Biochemist: The target is bacterial peptide deformylase: MYLIHRPSERYPQAPEMDPTLMINPSFEPLSETQEKDWEGCLSIPGIRAKVPRYTQIKVSYTDTLGKLVEQTLDGFVARVFQHEYDHLDGLVYLDRVENNRDIISEQEFAKE

The starting binder is a nanobody, numbered sequentially along its chain: EVQLVESGGGLVQAGGSLRLSCVASGITLGYGYQAWYRQPPGNERDWVATIYNVYPGYADSVKGRFTVSRDNAKNTLYLQMNSLEPEDTATYYCWDLRNGIWGQGTLVTVSS

Folding the sequences together gives this model.
């Protein structure tokens, strides 16, 4: 079972997102296009990093009524899904950092 | 056997200094994410300091007084604690993100 919701504590500028319970979620990218943007995690304090994510994905899951749902996600919502989906595989966003220059301290990030 | 072992704790007067060590065995700390946490008596475990790659981060309460570092040749994480205050009294734990392991802790008591 997987809950996706707006991560307002880490992303105060984030768009609104409805909480969604997903059973057996999966996704596939709808293109090879990826963008880097800043991510952070409350369980990994002190650091932020730019992480590449697919910009557009198709998500499949079973809802709490037992119905199969397919949905296209893009932009920030797609990023949040991929971030949280990695946790199901025991991965965190730092596992996807490509370059040392993509790392910043939380204190330096807060100045930007 | 995979473990983290803290040492260097003890009783110290306010204003004093201590250096904590966390020796890893069975894993390599490398340039990964490690952190120091502390648990004051009767309270929850609080984040203190982090090192990822070469980038440190600090909780506001210890910034300017504590320094985290890592010596990869000795596979050891350090916490240099200066200008200690009674509020720094706690059991200090090291944590390695990649392997999800904690040390057993080392007690620091700061007397006034």
């Amino acid at each position: 079972m997987y809950l996706i919701h707006r991560p307002s504590e880490r992303y105060p500028q984030a768009p609104e997102m409805d909480p969604t319970l997903m059973i057996n979620p999966s996704f596939e990218p709808l293109s090879e296009t990826q963008e880097k943007d800043w991510e952070g995690c409350l369980s990994i304090p002190g650091i932020r990093a730019k992480v590449p994510r697919y910009t557009q994905i198709k998500v499949s899951y079973t809802d709490t009524l037992g119905k199969l749902v397919e949905q296209t996600l893009d932009g920030f919502v797609a990023r949040v899904f991929q971030h949280e989906y990695d946790h199901l595989d025991g991965l965190v966003y730092l596992d996807r950092v490509e370059n040392n220059r993509d790392i910043i301290s939380e204190q330096e990030f807060a100045k930007e | 056997e995979v473990q983290l072992v803290e040492s260097g704790g003890g009783l110290v007067q306010a204003g004093g200094s201590l250096r904590l060590s966390c020796v890893a065995s069975g894993i390599t700390l490398g340039y990964g994410y490690q952190a120091w946490y502390r648990q004051p008596p009767g309270n929850e475990r609080d984040w203190v300091a982090t090192i990822y790659n070469v980038y440190p981060g600090y909780a506001d309460s210890v910034k300017g007084r504590f320094t985290v570092s890592r010596d990869n040749a000795k596979n050891t994480l350090y916490l240099q604690m200066n200008s200690l205050e009674p509020e720094d009294t706690a059991t200090y734990y090291c944590w390695d993100l990649r392997n999800g392991i904690w040390g057993q802790g080392t007690l620091v008591t700061v007397s006034s």

Structural biologist: Every structure here, and every gain, loss or tie, is computed rather than measured.

Biochemist: The first trial changes the binder's Tyr58 in CDR2. What does Tyr58Glu do?

Structural biologist: Predicted binding is unchanged. The backbone of Tyr58 hydrogen-bonds to the target's Gln107, while glutamate only grazes that residue, so the bond seems to matter little. The starting sequence remains the best design so far.

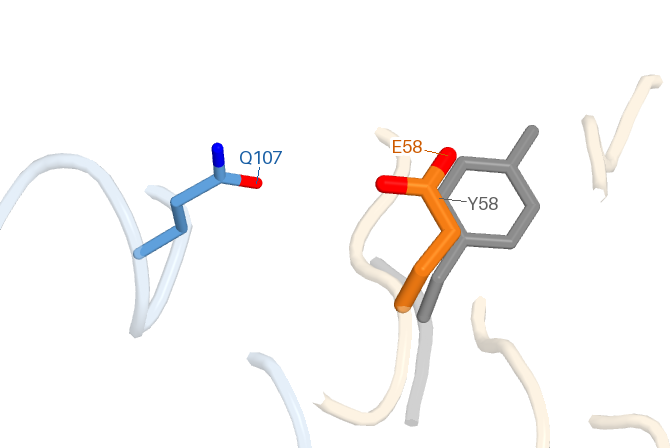
Tyr58Glu beside the target's Gln107, with the old side chain gray, the new one orange and target residues blue. Each close-up shows one of several predicted models, with close polar atoms joined by dashes; some don't hold up in repeat predictions, and the text doesn't count them.

Biochemist: What about Tyr55Arg with Tyr58Phe, both in CDR2?

Structural biologist: The pair ranks lower and is dropped. Tyr55 hydrogen-bonds to the backbone of the target's Asn100 and rests against its Ile103. The variant has no reliable placement, so I can't describe new contacts or blame either change.

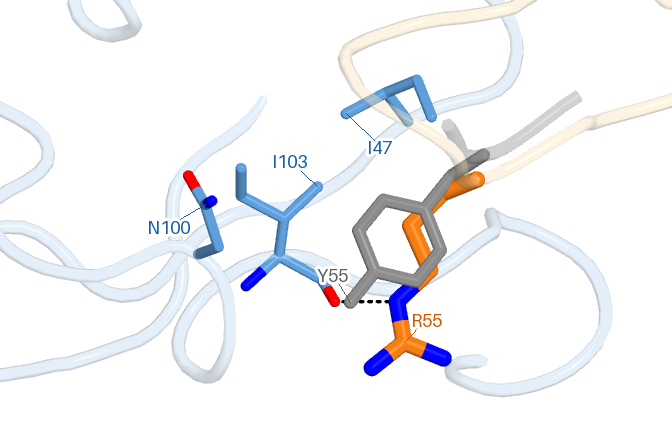
Tyr55Arg with the target's Ile47, Asn100 and Ile103.

Biochemist: And Asn53Tyr with Pro56Val, in the same loop?

Structural biologist: They rank about level, and neither is kept. Tyr53 preserves asparagine's hydrogen bond to the target's Asn100 and adds packing against it. Position 56 only skims the target's Ser105, whether proline or valine.

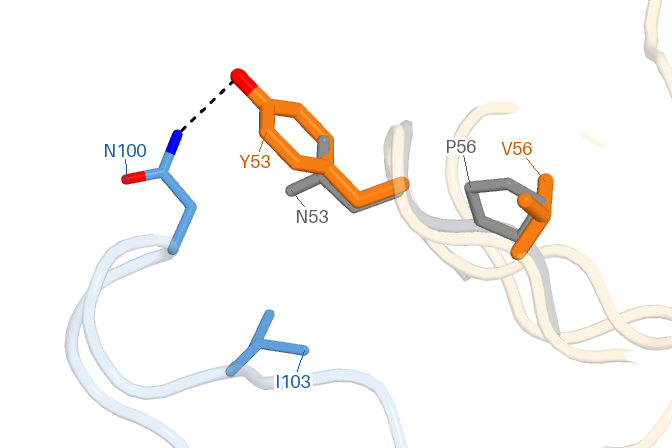
Asn53Tyr and Pro56Val with the target's Asn100 and Ile103.

Biochemist: Next come Tyr31Asn in CDR1 and Tyr52Phe in CDR2.

Structural biologist: Together they are predicted to stabilize the complex, giving a new best design so far. Position 31 has no lasting target contact in either form. Phe52 lies against the target's Ile47, Leu94 and Ile103, as tyrosine does, and Tyr58's bond to the target's Gln107 disappears. Shedding a hydroxyl may suit that hydrophobic patch, but neither change can take the credit alone.

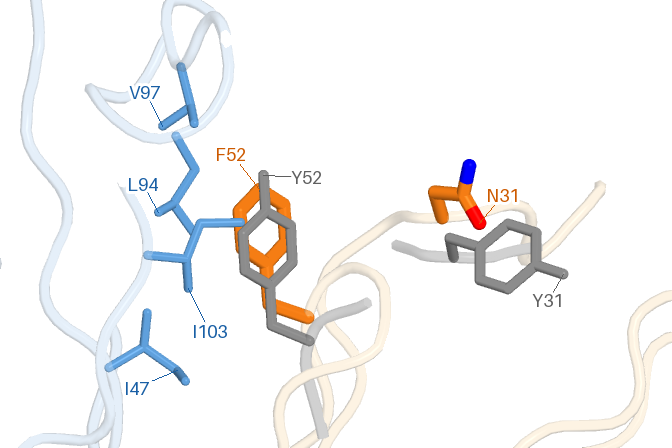
Tyr52Phe and Tyr31Asn with the target's Ile47, Leu94, Val97 and Ile103.

Biochemist: With both carried forward, how does Leu97Asp in CDR3 fare?

Structural biologist: It is far less likely to bind, by the model, and is discarded. The binder's Leu97 nestles against the target's Ile44, while the variant finds no dependable pose. Presumably a carboxylate pays to shed water there and gets nothing back.

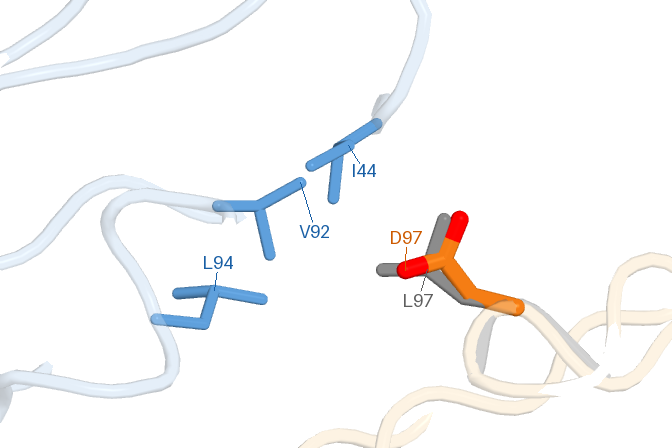
Leu97Asp, overlaid on the earlier pose, with the target's Ile44, Val92 and Leu94.

Biochemist: What happens with Tyr33Lys in CDR1 plus Leu97Thr?

Structural biologist: Predicted binding is sharply reduced, so both are left behind. Tyr33 covers the target's Ile44, Ile47 and Leu94 and hydrogen-bonds to its Pro45 backbone, while Leu97 also meets Ile44. The variant's position is uncertain. Both changes strip hydrophobic surface, but their effects can't be separated here.

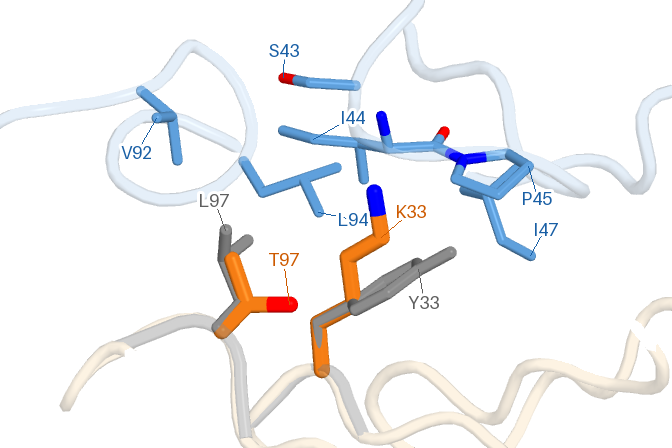
Tyr33Lys and Leu97Thr, overlaid on the earlier pose, near the target's Ile44, Pro45, Ile47 and Leu94.

Biochemist: And Phe52Gly together with Tyr55Lys?

Structural biologist: That combination ranks much lower and goes no further. No trustworthy pose emerges. Glycine removes the ring covering the target's Ile47, Leu94 and Ile103, and lysine puts a charge where Tyr55 meets Ile103 and the Asn100 backbone. Either could be costly.

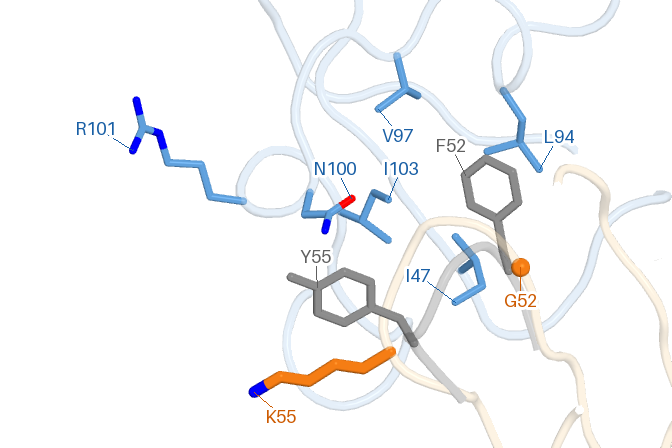
Tyr55Lys and Phe52Gly, overlaid on the earlier pose, near the target's Ile47, Leu94, Asn100 and Ile103.

Biochemist: What does Gly57Asp in CDR2 do?

Structural biologist: It is predicted to destabilize the complex severely, so glycine stays. Gly57 just brushes the target's Gly46, and the variant can't be placed with confidence. So faint a contact doesn't explain the loss. Perhaps there is no room for a side chain, or the binder needs glycine's backbone freedom.

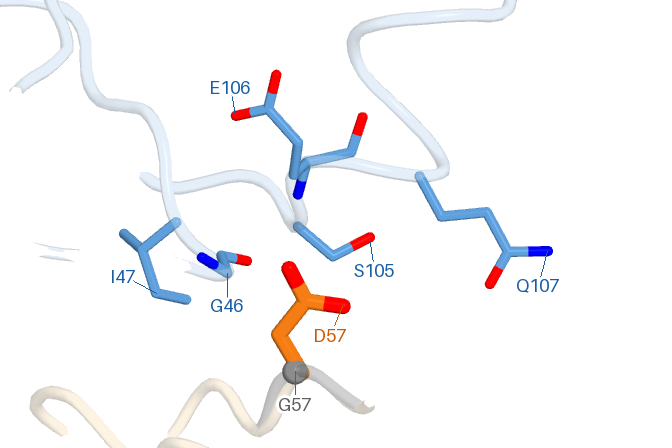
Gly57Asp, overlaid on the earlier pose, near the target's Gly46, Ile47 and Ser105.

Biochemist: How about Thr50Ile, also in CDR2?

Structural biologist: The ranking holds about steady, and threonine is retained. Isoleucine trades the hydrogen bond to the target's Pro45 backbone for packing against its Ile47, and the binder shifts. Tyr33 loses the target's Ile44 and its own bond to Pro45, but meets the target's Val92 and hydrogen-bonds to its Asp95. In the binder's framework, Trp47 leaves Pro45 while Tyr37 bonds to that residue's backbone. Gains and losses apparently cancel.

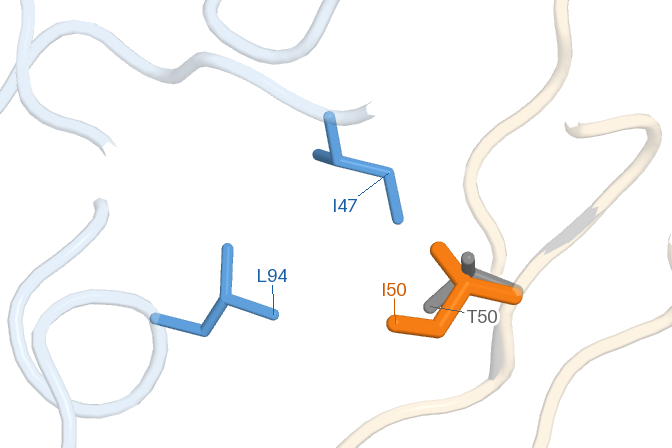
Thr50Ile, with the old binder overlaid on the new pose, beside the target's Ile47 and Leu94.

Biochemist: Back in CDR3, what comes of Leu97Pro?

Structural biologist: Predicted binding falls steeply, and the change is rejected. Leucine's contact with the target's Ile44 gives way to no clear pose. Proline is nonpolar but short, and it constrains the backbone, so this position probably needs reach or a particular loop shape as well as hydrophobicity.

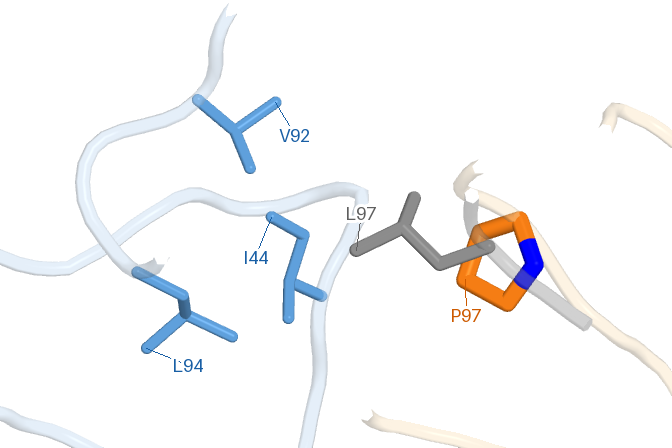
Leu97Pro, overlaid on the earlier pose, with the target's Ile44, Val92 and Leu94.

Biochemist: The next trial pairs Tyr33Ile with Tyr55Leu.

Structural biologist: By the model, this variant is much less likely to bind, so both tyrosines stay for now. Its placement is unresolved. The replacements are hydrophobic, but neither can offer tyrosine's hydrogen bond, from position 33 to the target's Pro45 or from 55 to its Asn100. I can't say which change matters more.

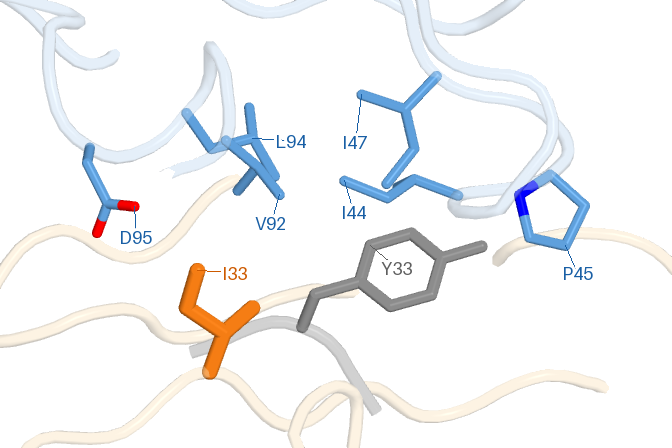
Tyr33Ile near the target's Ile44, Pro45, Ile47 and Leu94.

Biochemist: What about Asn53Tyr on its own?

Structural biologist: It ranks higher and joins the best design so far. Asn53 hydrogen-bonds to the target's Asn100 and touches its Ile103; tyrosine gives up the bond and lies against both. A broad ring seems worth more here than that polar link. The earlier tie included Pro56Val and preceded the changes at 31 and 52, so either difference could have masked the benefit.

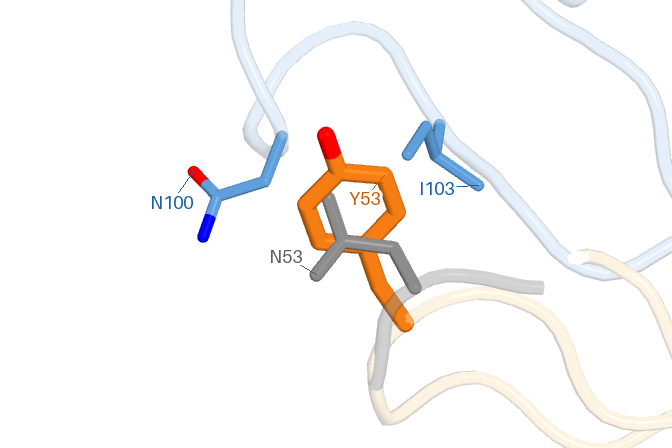
Asn53Tyr alone, with the target's Asn100 and Ile103.

Biochemist: Building on that, what does Tyr55Val do?

Structural biologist: Predicted binding improves, and valine is carried forward. The bond to the target's Asn100 backbone goes, but valine keeps the Ile103 contact and adds the target's Ile47, Ile104 and Ser105. A smaller side chain may settle more closely against these strand residues.

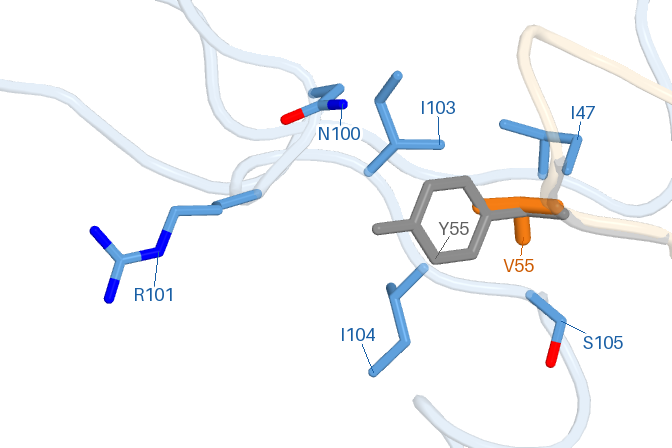
Tyr55Val with the target's Ile47, Asn100, Ile103, Ile104 and Ser105.

Biochemist: And Tyr58Glu in this new setting?

Structural biologist: Again it makes no real difference to the ranking, and it isn't adopted. Tyr58 now has no persistent target contact, and glutamate merely brushes the target's Gln107. This position looks peripheral.

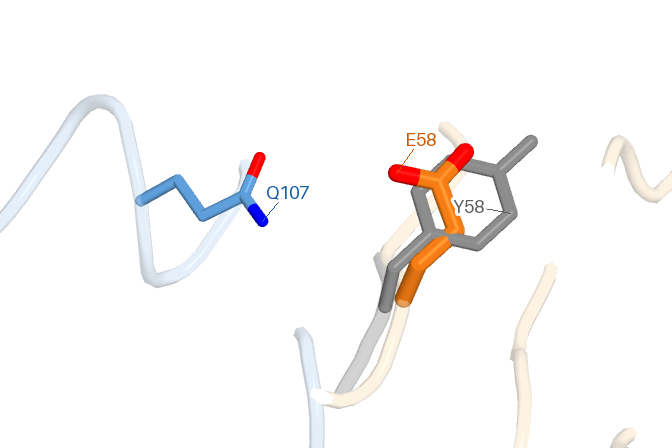
Tyr58Glu beside the target's Gln107.

Biochemist: How does Thr50Leu compare?

Structural biologist: It is predicted to destabilize the complex, so Thr50 stays. Threonine bonds to the target's Pro45 backbone and touches its Ile47; leucine contacts Gly46 and Ile47 without the bond. The binder's Tyr33 loses packing against Pro45, and its Val55 loses the target's Ile104, though its Arg98 gains a salt bridge to the target's Asp95. Isoleucine also lacks the bond yet ties in the earlier design, so shape may matter: it branches close to the backbone, like threonine and unlike leucine.

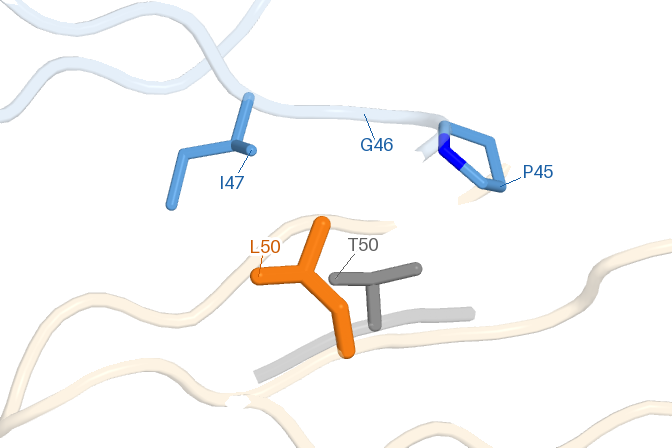
Thr50Leu with the target's Pro45, Gly46 and Ile47.

Biochemist: What is the result for Val55Gln?

Structural biologist: Predicted binding is essentially the same, and valine remains. Glutamine loses the target's Ile47 but still lies along its Ile103, Ile104 and Ser105. Meanwhile, the binder's Phe52 reaches the target's Val97, and Arg98 pairs with the target's Asp95. Fitting along that strand may count for more than being strictly nonpolar.

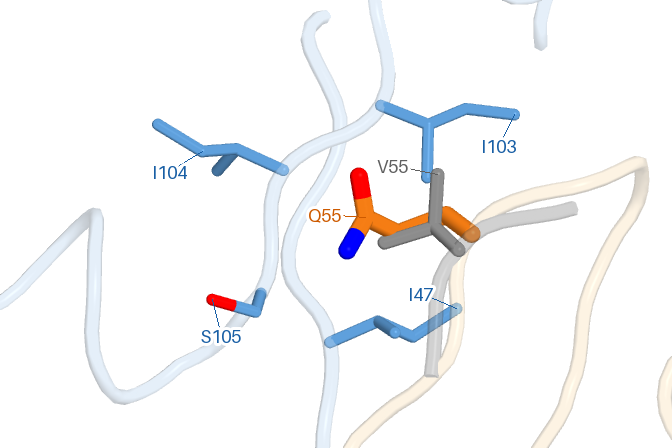
Val55Gln with the target's Ile47, Ile103, Ile104 and Ser105.

Biochemist: Returning to CDR1, what about Tyr33Arg?

Structural biologist: It ranks far lower and is set aside. Tyrosine sits among the target's Ile44, Pro45, Ile47 and Leu94 while bonding to the Pro45 backbone, and arginine yields no convincing pose. Arginine can donate hydrogen bonds too, but its charge probably suits these hydrophobic surroundings poorly.

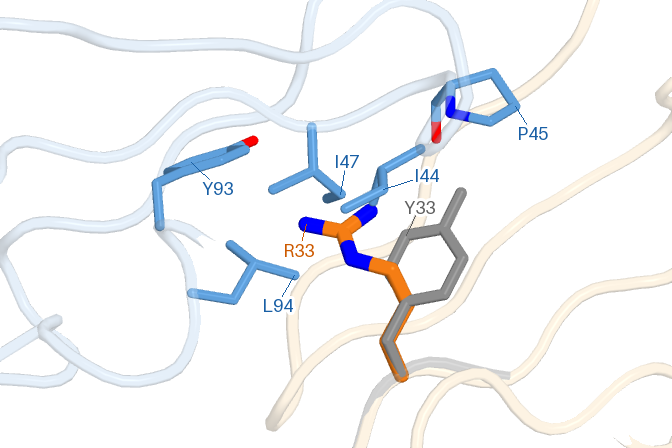
Tyr33Arg, overlaid on the earlier pose, with the target's Ile44, Pro45, Ile47 and Leu94.

Biochemist: And Tyr33Lys by itself?

Structural biologist: The model finds binding far less likely, so Tyr33 stays. Again, no settled pose replaces tyrosine's packing and hydrogen bond, probably because a flexible, charged chain can't stand in for the ring. This change could account for the earlier loss alongside Leu97Thr, leaving threonine's own effect unknown.

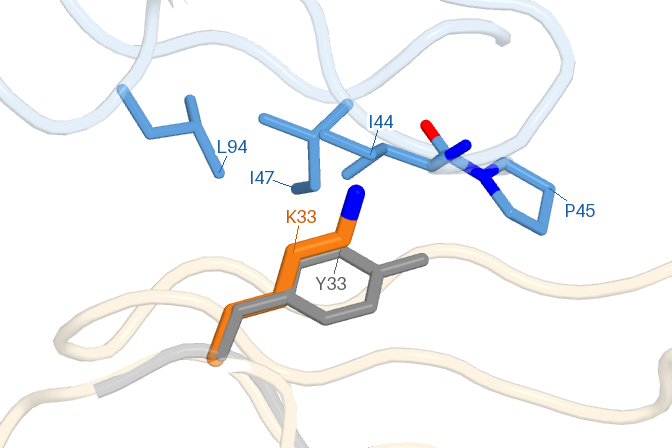
Tyr33Lys, overlaid on the earlier pose, with the target's Ile44, Pro45, Ile47 and Leu94.

Biochemist: What does Phe52Leu do?

Structural biologist: Predicted binding is reduced, and phenylalanine is kept. Leucine meets the same target residues, Ile47, Leu94 and Ile103, so the contacts alone don't explain it. The larger, flat ring may fill the space better.

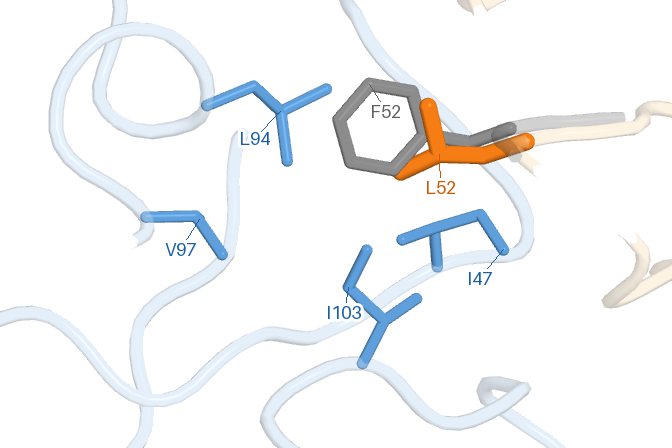
Phe52Leu with the target's Ile47, Leu94, Val97 and Ile103.

Biochemist: Which design comes out best overall?

Structural biologist: The one carrying Tyr31Asn, Tyr52Phe, Asn53Tyr and Tyr55Val. It ranks far above the start, with a moderately confident predicted interface. Its sequence is: EVQLVESGGGLVQAGGSLRLSCVASGITLGNGYQAWYRQPPGNERDWVATIFYVVPGYADSVKGRFTVSRDNAKNTLYLQMNSLEPEDTATYYCWDLRNGIWGQGTLVTVSS

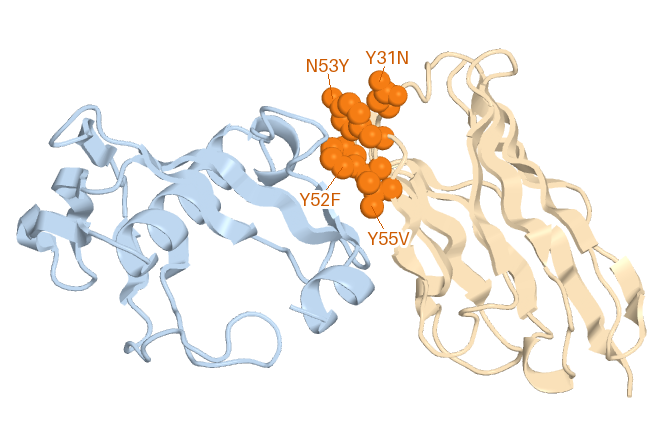
The final complex, with the target pale blue, the binder pale orange and side chains that differ from the start as orange spheres.

Biochemist: So what does this target want from a binder?

Structural biologist: The predictions favor close cover of the target's hydrophobic Ile44, Pro45, Ile47, Leu94 and Ile103, with hydrogen bonds to its Pro45 backbone. On the binder, that means tyrosine at 33, for both ring and hydroxyl, phenylalanine at 52, and leucine at 97 against the target's Ile44. Position 50 suits threonine and tolerates isoleucine with a shifted pose. Tyrosine at 53 covers the target's Asn100 and Ile103, and valine or glutamine at 55 follows the target's strand from Ile103 to Ser105. The binder's framework adds Trp47 against the target's Pro45 and Gly46, and Lys63 against its Gln107, though neither is varied here.

Binder position 58 tolerates glutamate without predicted gain. The predictions argue against positive charge at 33, aspartate or proline at 97, aspartate in place of Gly57, and leucine at 50 or 52.